Side-chain substitutions in a nanobody against a Pantoea DUF1795 protein

The starting design is a 115-residue nanobody that sits against a helical stretch and nearby strand residues of its target, a DUF1795 domain-containing protein from Pantoea. Nothing here was measured in an assay: the structures and all effects on binding are a model's predictions.

Target sequence: MNFTQFEARVRQWPAISFTTIILSRHHTDYEIYAIDDSSAVKTRLYLCQADNENHASLLIKQFTFWLMKINAAQRAGQEEKGSTEIPLLSE

Starting nanobody: QLQLVESGGGLVQAGGSMRLSCAASRNITNYIMGWHRQAPGKQRELVAKIFEEVTLYADSVKGRFTISRDNTKNTVYLQMNSLKVEDTAVYYCMARRINSLRQYWGQGTQVTVSS

Backbone model:
Amino acid sequence: MNFTQFEARVRQWPAISFTTIILSRHHTDYEIYAIDDSSAVKTRLYLCQADNENHASLLIKQFTFWLMKINAAQRAGQEEKGSTEIPLLSE
Amino acid sequence: QLQLVESGGGLVQAGGSMRLSCAASRNITNYIMGWHRQAPGKQRELVAKIFEEVTLYADSVKGRFTISRDNTKNTVYLQMNSLKVEDTAVYYCMARRINSLRQYWGQGTQVTVSS
């Protein structure tokens, strides 16, 4: 996944202000999500699966950097967003 | 555990400048660092955040405030120029490790801008 693909996926949900990249572990699976940390529900967007913990760490850094670039270009002061529960997003 | 200590606040005349500092008790390389502020009777709002070379500012402070960091000193700065009375608030340092939802907050430093 390159930056253009990442940006397109995030902007597919314009009502959601993604703020944080997290790792979710399930057995040996390393799943990476973008979330709206400003909401109580923590709406999730699945990004990809990593091969191992080192790969996950690199992806988290890269996606965090890309997410901040997107938010710096368009959105500041997002603390008020997400007071309403929002279901988990897929794809 | 990460501890944050703000300093540099005080009284300043409108149009003046002030620099805030936030000393962290640990290496901040893998942290998103930020400044928030809360004026009397208002909700706390984001002022600026930084991760690596990428910065993000609230619209109300763009062009006047600059966030920066020095990883060798584990310190984050907020340079505030062209201060206005509406910038009067308690300013809080915030840190969040990438891959974590836990936020760490300082105790805050008062900035008062008088006309």

In CDR2, F51, E52, E53 and V54 gather around target F65, with F51 and V54 also reaching target M68, while L56 lies farther along the helix. In CDR1, N30 hydrogen-bonds to target K61, and I32 touches target T64 and M68. CDR3 spans helix and strand, from I98 at target I60 to R96 and L101 at target T20.

All substitutions are in the nanobody, and target residues are always labelled as such. Each variant is made from the best design so far, the incumbent, and compared with it.

The first variant combines V to S at position 54, R to P at position 97 and I to F at position 98. V54 rests on target F65, M68 and K69, I98 on target I60, K61 and T64, and R97 has no regular partner. Predicted binding is greatly diminished, and the model cannot place the nanobody reliably. Lost nonpolar contact, a proline-constrained loop or crowding by the ring could each be responsible.

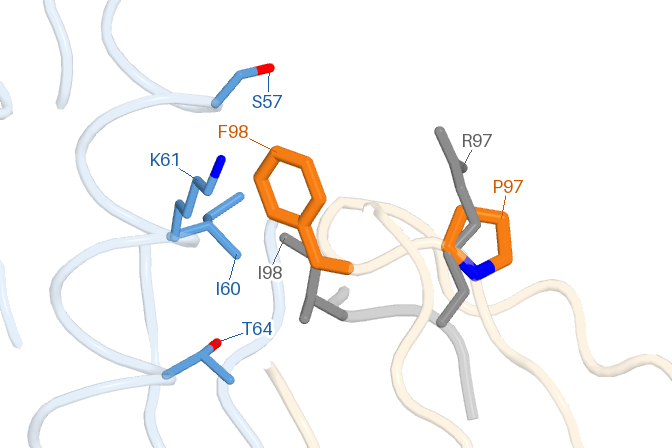
I to F at position 98 and R to P at position 97 near target S57, I60, K61 and T64, with old side chains gray, new ones orange and target residues blue. Only one of the repeated predictions is pictured each time, with dashes for its possible hydrogen bonds; the text counts only contacts that most of the models share.

Next come F to V at position 51, L to I at position 56 and N to M at position 99. F51 covers target T64, F65 and M68, L56 touches target N71 and A72, and N99 meets target I60 and hydrogen-bonds to the backbone of target L23. When it comes to this set, modelled binding gets far worse. No dependable complex emerges, perhaps because both an aromatic surface and a hydrogen bond are removed, though the substitutions cannot be judged separately.

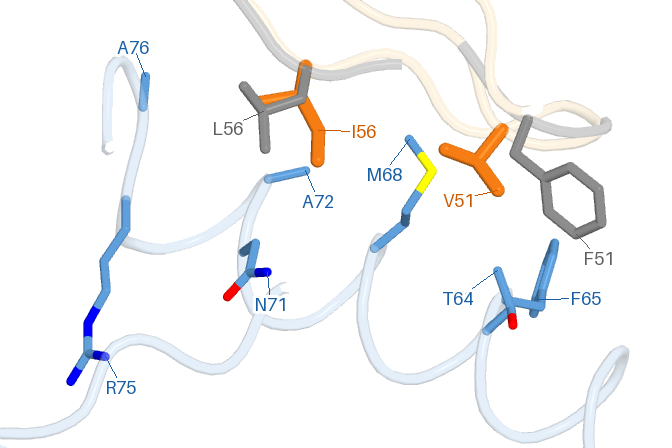
F to V at position 51 and L to I at position 56, overlaid on the incumbent's pose near target F65, M68, N71 and A72.

L to F at position 56, alone, replaces the leucine lying against target N71 and A72. The expected effect on affinity is strongly detrimental, with no trustworthy binding geometry. Both side chains are hydrophobic, so the likely trouble is shape: a rigid ring may not fit where leucine does.

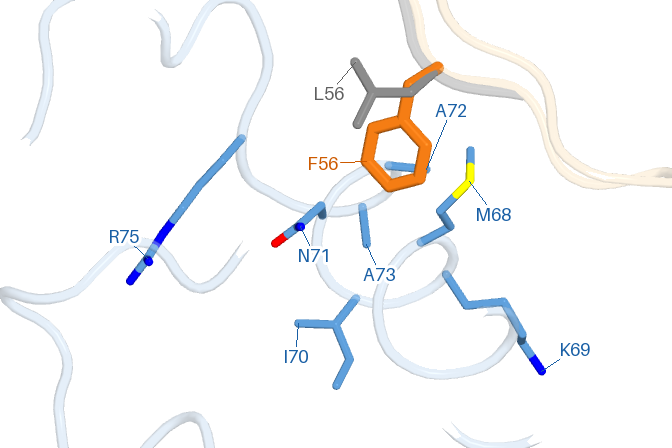
L to F at position 56, overlaid on the incumbent's pose near target M68, N71, A72 and R75.

Another variant has V to Y at position 54, R to P at position 97 and L to P at position 101. V54 contacts target F65, M68 and K69, R97 has no lasting contact, and L101 meets target T20, I35 and D37. Set against the incumbent, this is predicted to be a much weaker binder. Its placement is uncertain. Two prolines could distort CDR3, and tyrosine could crowd the helix.

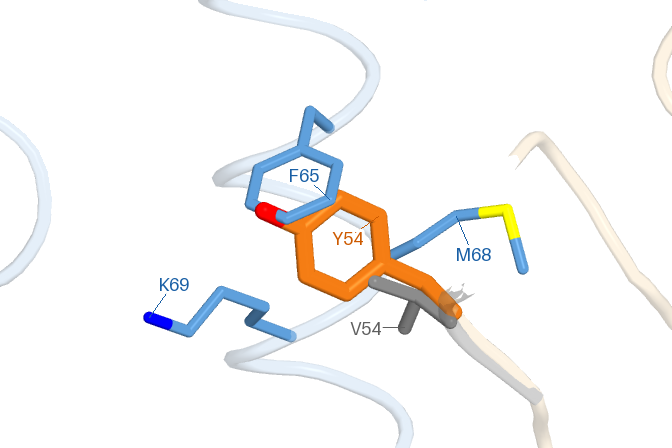
V to Y at position 54, overlaid on the incumbent's pose near target F65, M68 and K69.

With L to N at position 101, only the leucine touching target T20, I35 and D37 changes. Computed binding is sharply diminished, and the model settles on no clear arrangement. Asparagine is close to leucine in size but polar, which suggests that this spot needs a nonpolar surface. Burying an amide is costly unless it finds hydrogen-bond partners to replace water.

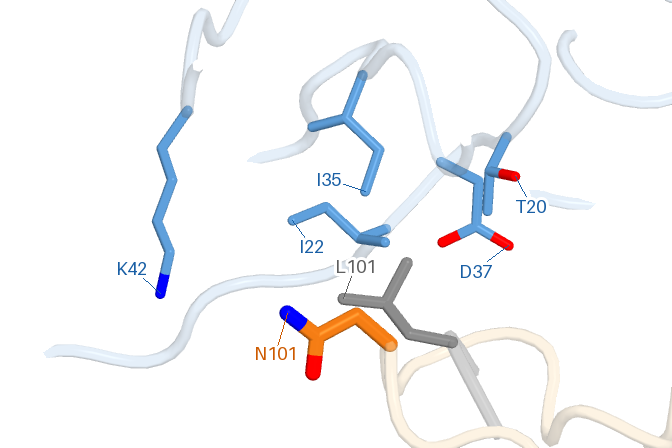
L to N at position 101, with target T20, I22, I35 and D37.

Y takes the place of I at position 98, where isoleucine lies against target I60, K61 and T64. Here predicted binding stays about where it was. The nanobody shifts, and Y98 touches target S57, I60 and K61, with both Y98 and N99 hydrogen-bonding to that serine. In exchange, N99 loses its bond to the target L23 backbone, I32 leaves target M68, and L101 leaves target T20. The gains and losses appear to cancel, and the starting design remains the incumbent.

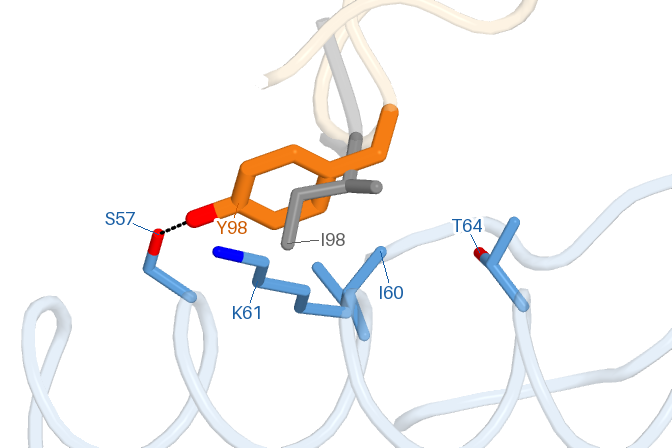
I to Y at position 98, with target S57, I60, K61 and T64.

V to M at position 54 lengthens the side chain nestled among target F65, M68 and K69. The modelled effect on affinity is severely detrimental, leaving no reliable complex to inspect. Methionine is still nonpolar, so valine's short, branched shape is probably what suits this spot.

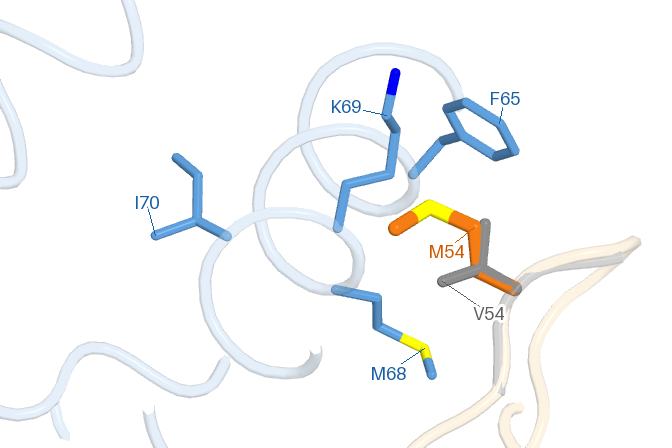
V to M at position 54, overlaid on the incumbent's pose near target F65, M68 and K69.

Q to N at position 103 shortens a CDR3 residue that has no consistent contact with the target. Compared with the incumbent, this variant is a stronger predicted binder, and it is carried forward. N103 only grazes target E80, but the nanobody repositions: K49 now meets target M68, and R96 hydrogen-bonds to target T20. Meanwhile I32 loses target M68, and nanobody K62 approaches the similarly charged target R75. The benefit seems indirect, arising from how the whole interface settles.

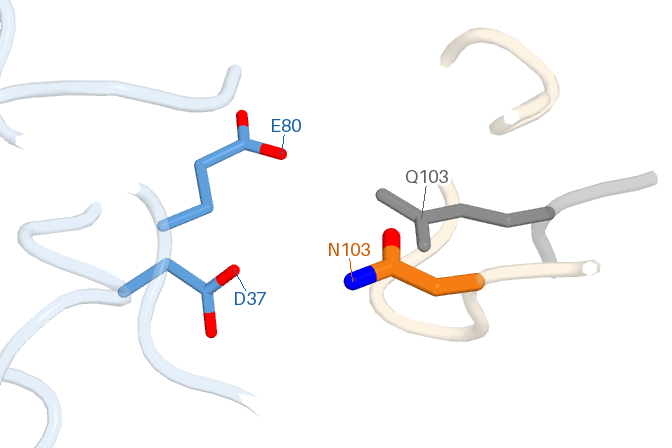
Q to N at position 103, with target D37 and E80.

On this new incumbent, V to F at position 54 puts a ring where valine meets target F65, M68 and K69. The mutant's predicted binding is heavily diminished, and its position on the target is unresolved. An aromatic neighbor does not guarantee useful stacking. As with methionine, there may simply be too little room.

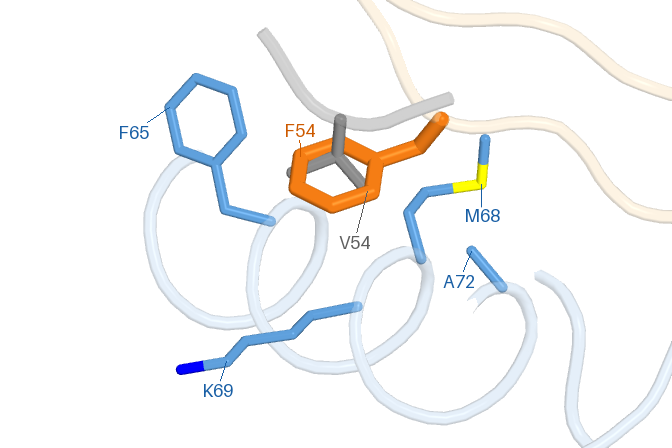
V to F at position 54, with target F65, M68, K69 and A72.

I to H at position 98 replaces the aliphatic side chain beside target I60, K61 and T64 with a polar ring. With this substitution, computed binding gets much worse, and no convincing fit is found. Histidine is probably a poor match for the hydrocarbon parts of these residues, and it may be too short to reach target S57 as tyrosine does.

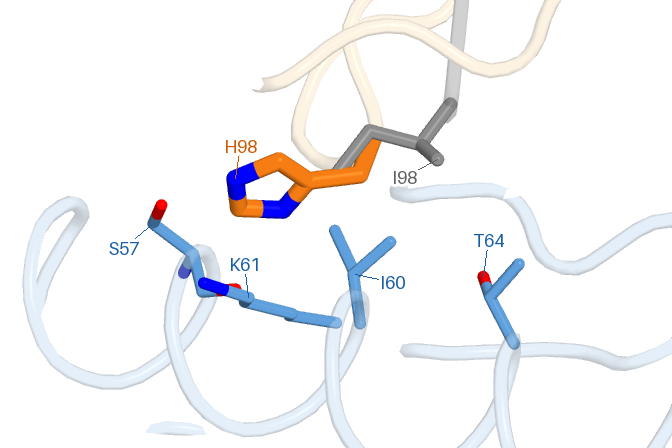
I to H at position 98, with target S57, I60, K61 and T64.

I to W at position 98 offers the same patch, target I60, K61 and T64, a fused double ring. The predicted effect on affinity is highly detrimental, with no well-defined complex. Tryptophan has ample nonpolar surface, so bulk is the likelier problem. Tyrosine's tolerance may depend on its hydroxyl, although that comparison involves the earlier incumbent.

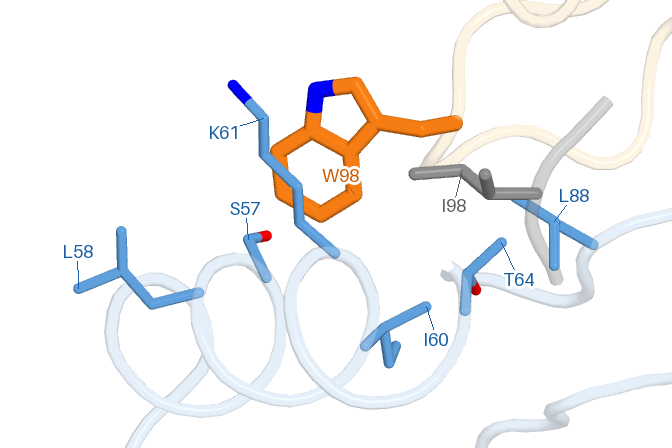
I to W at position 98, with target S57, I60, K61, T64 and L88.

T to E at position 29 changes a CDR1 threonine with no stable target partner. Set against the incumbent, the variant is modelled as a stronger binder and takes its place. E29 forms a salt bridge with target K61, the lysine that N30 also engages. Glutamate's reach and negative charge plausibly add an attraction at the rim without sacrificing an existing contact.

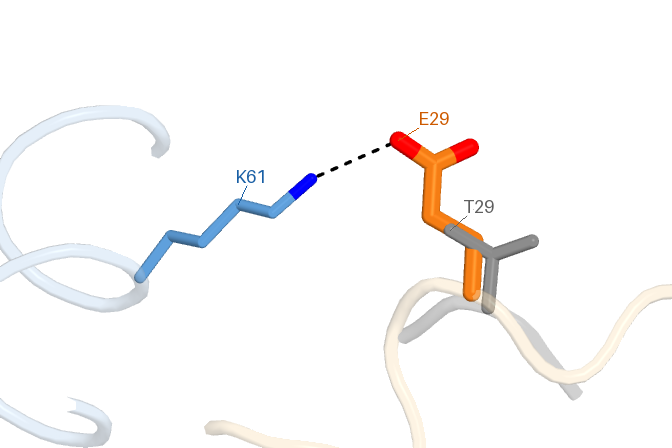
T to E at position 29, with target K61.

The next variant carries V to P at position 54, M to A at position 94 and R to E at position 102. V54 sits on target F65, M68 and K69, while neither M94 nor R102 regularly touches the target. Expected binding is drastically diminished, and the model cannot dock the variant with any certainty. Proline removes a backbone NH and could reshape CDR2, but the other substitutions may contribute.

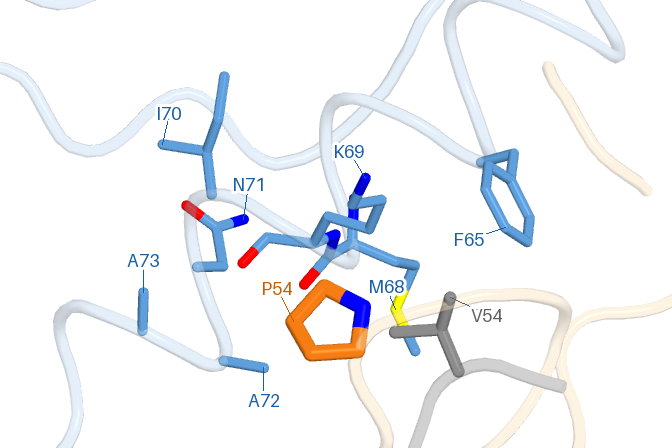
V to P at position 54, overlaid on the incumbent's pose near target F65, M68, K69 and A72.

L to T at position 56 puts a smaller, more polar residue where leucine meets target N71 and A72. As for predicted binding, it gets far worse, with no credible placement. Threonine probably falls short of the surface that leucine covers.

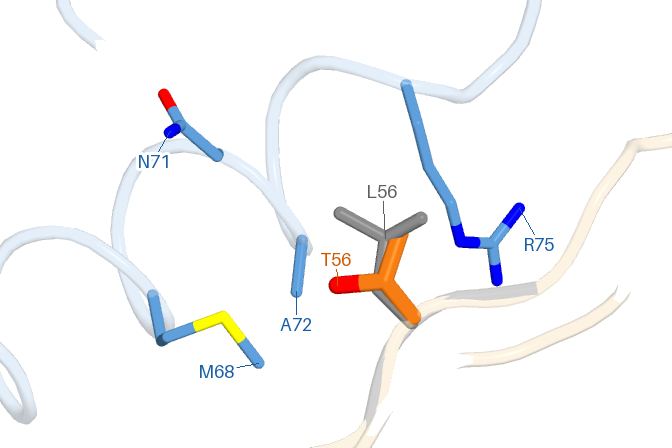
L to T at position 56, overlaid on the incumbent's pose near target M68, N71, A72 and R75.

L to R at position 56 gives that same contact with target N71 and A72 a long, positive side chain. The computed effect on affinity is strongly detrimental, and the binding geometry is left in doubt. Repulsion from nearby target R75 is possible, but phenylalanine and threonine also fare badly, so losing leucine's fit is the simpler inference.

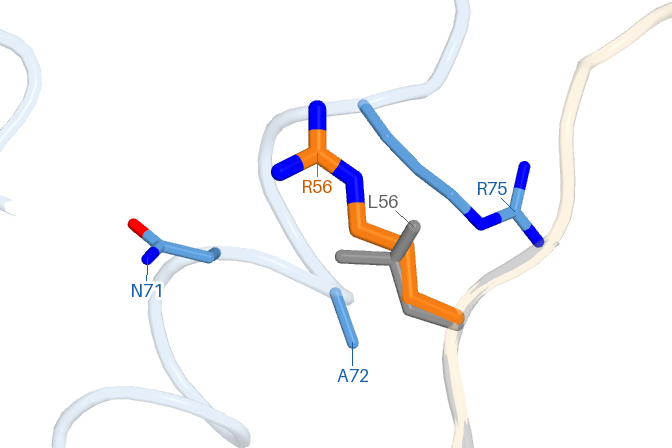
L to R at position 56, overlaid on the incumbent's pose near target N71, A72 and R75.

Now take I to V at position 32, E to N at position 52 and R to Y at position 96. In the incumbent, I32 touches target T64, and E52 lies against target F65 while salt-bridging to target K61. R96 hydrogen-bonds to target T20 and pairs with target D37. This variant is predicted to bind far more weakly than the incumbent, and it has no settled orientation. Removing the charges behind both salt bridges is a plausible cause, though no substitution is isolated.

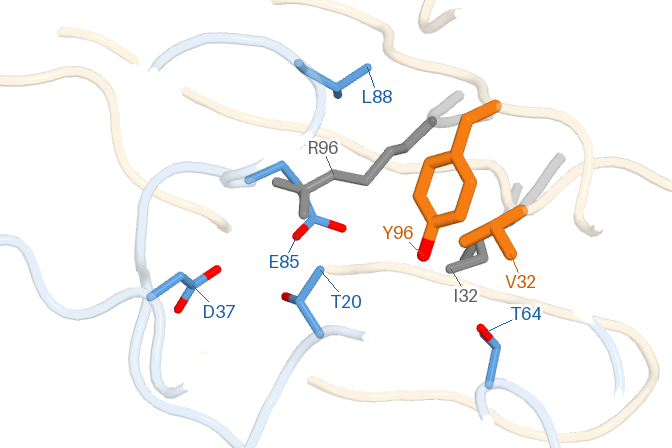
R to Y at position 96 and I to V at position 32, with target T20, D37 and T64.

K to V at position 49 shortens a residue that leans on target M68. Modelled binding is greatly diminished, with no dependable structure for the complex. Lysine's long hydrocarbon stem can serve as a packing surface, and valine may be unable to span the gap.

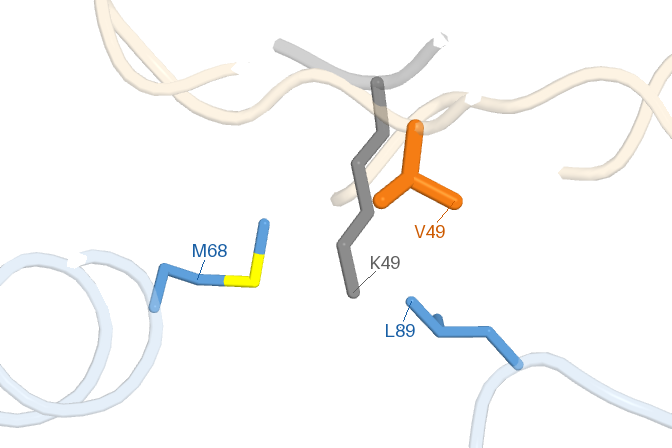
K to V at position 49, with target M68 and L89.

Another combination is T to A at position 55, R to E at position 102 and N to D at position 103. T55 just brushes target A72, and neither R102 nor N103 holds a steady contact in the incumbent. With these together, predicted binding gets better, and all three are carried forward. A55 still only brushes target A72, and E102 and D103 find no regular partner. The nanobody shifts so that L56 gains target M68, while D59 loses a salt bridge with target R75. These contacts do not clearly explain the gain, and no single substitution can take credit.

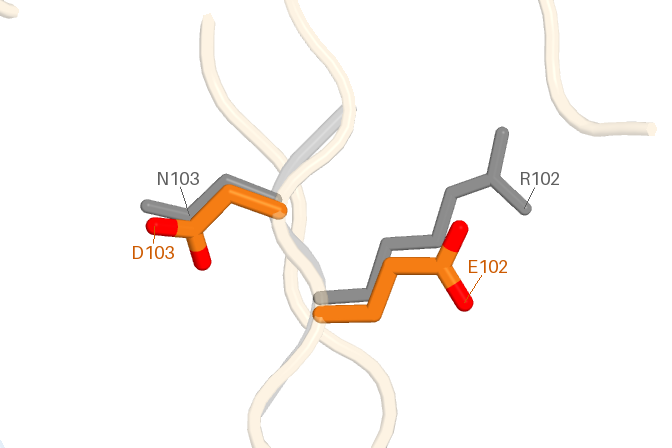
N to D at position 103 and R to E at position 102, with no target residue close enough to draw.

F to G at position 51 removes the ring lying across target K61, T64, F65 and M68. The expected effect on affinity is severely detrimental, and the model finds no secure placement. Glycine probably leaves a hole in the middle of the interface and may loosen CDR2 as well.

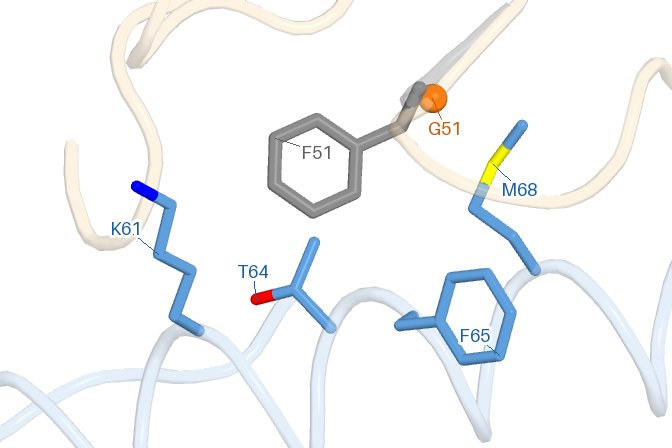
F to G at position 51, overlaid on the incumbent's pose near target K61, T64, F65 and M68.

The best design overall carries T to E at position 29, T to A at position 55, R to E at position 102 and Q to D at position 103, the last by way of asparagine. It is predicted to bind far better than the start, and its interface is modelled with confidence.

Final nanobody: QLQLVESGGGLVQAGGSMRLSCAASRNIENYIMGWHRQAPGKQRELVAKIFEEVALYADSVKGRFTISRDNTKNTVYLQMNSLKVEDTAVYYCMARRINSLEDYWGQGTQVTVSS

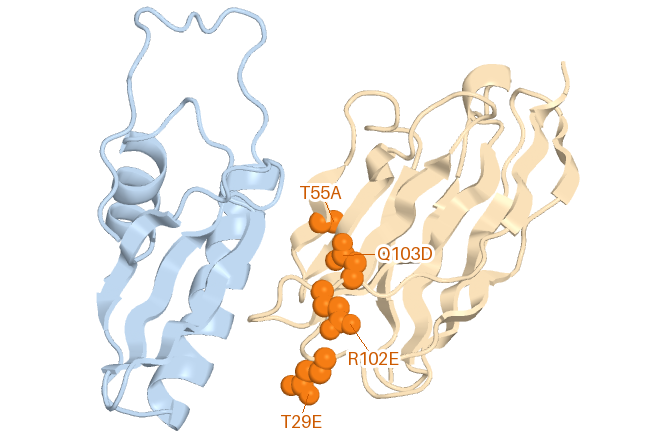
The whole final complex, with the target pale blue, the nanobody pale orange and side chains that differ from the start as orange spheres.

Against this target, the predictions favor closely fitted nonpolar side chains along the helix from target I60 to A72. That means an aromatic F51 at the center, a compact V54 beside target F65 and M68, leucine at position 56, and the long stem of K49 against target M68. Isoleucine suits position 98, where tyrosine is roughly equivalent in the starting design. On the strand side, they favor a nonpolar L101 over target T20 and I22.

The favored design surrounds this core with matched polar groups: E29 and N30 at target K61, R96 at target T20 and D37, and N99 at the backbone of target L23. Of these, only the acidic residue at position 29 is tested on its own.

The predictions argue against extra bulk at position 54, a ring or polar group at position 56, histidine or tryptophan at position 98, asparagine at position 101, and trimming position 49 or 51. Prolines appear only in combinations, all of which fare poorly. Every predicted gain comes from residues that previously had little or no target contact, so the favored approach is to preserve the fitted core and vary its edges.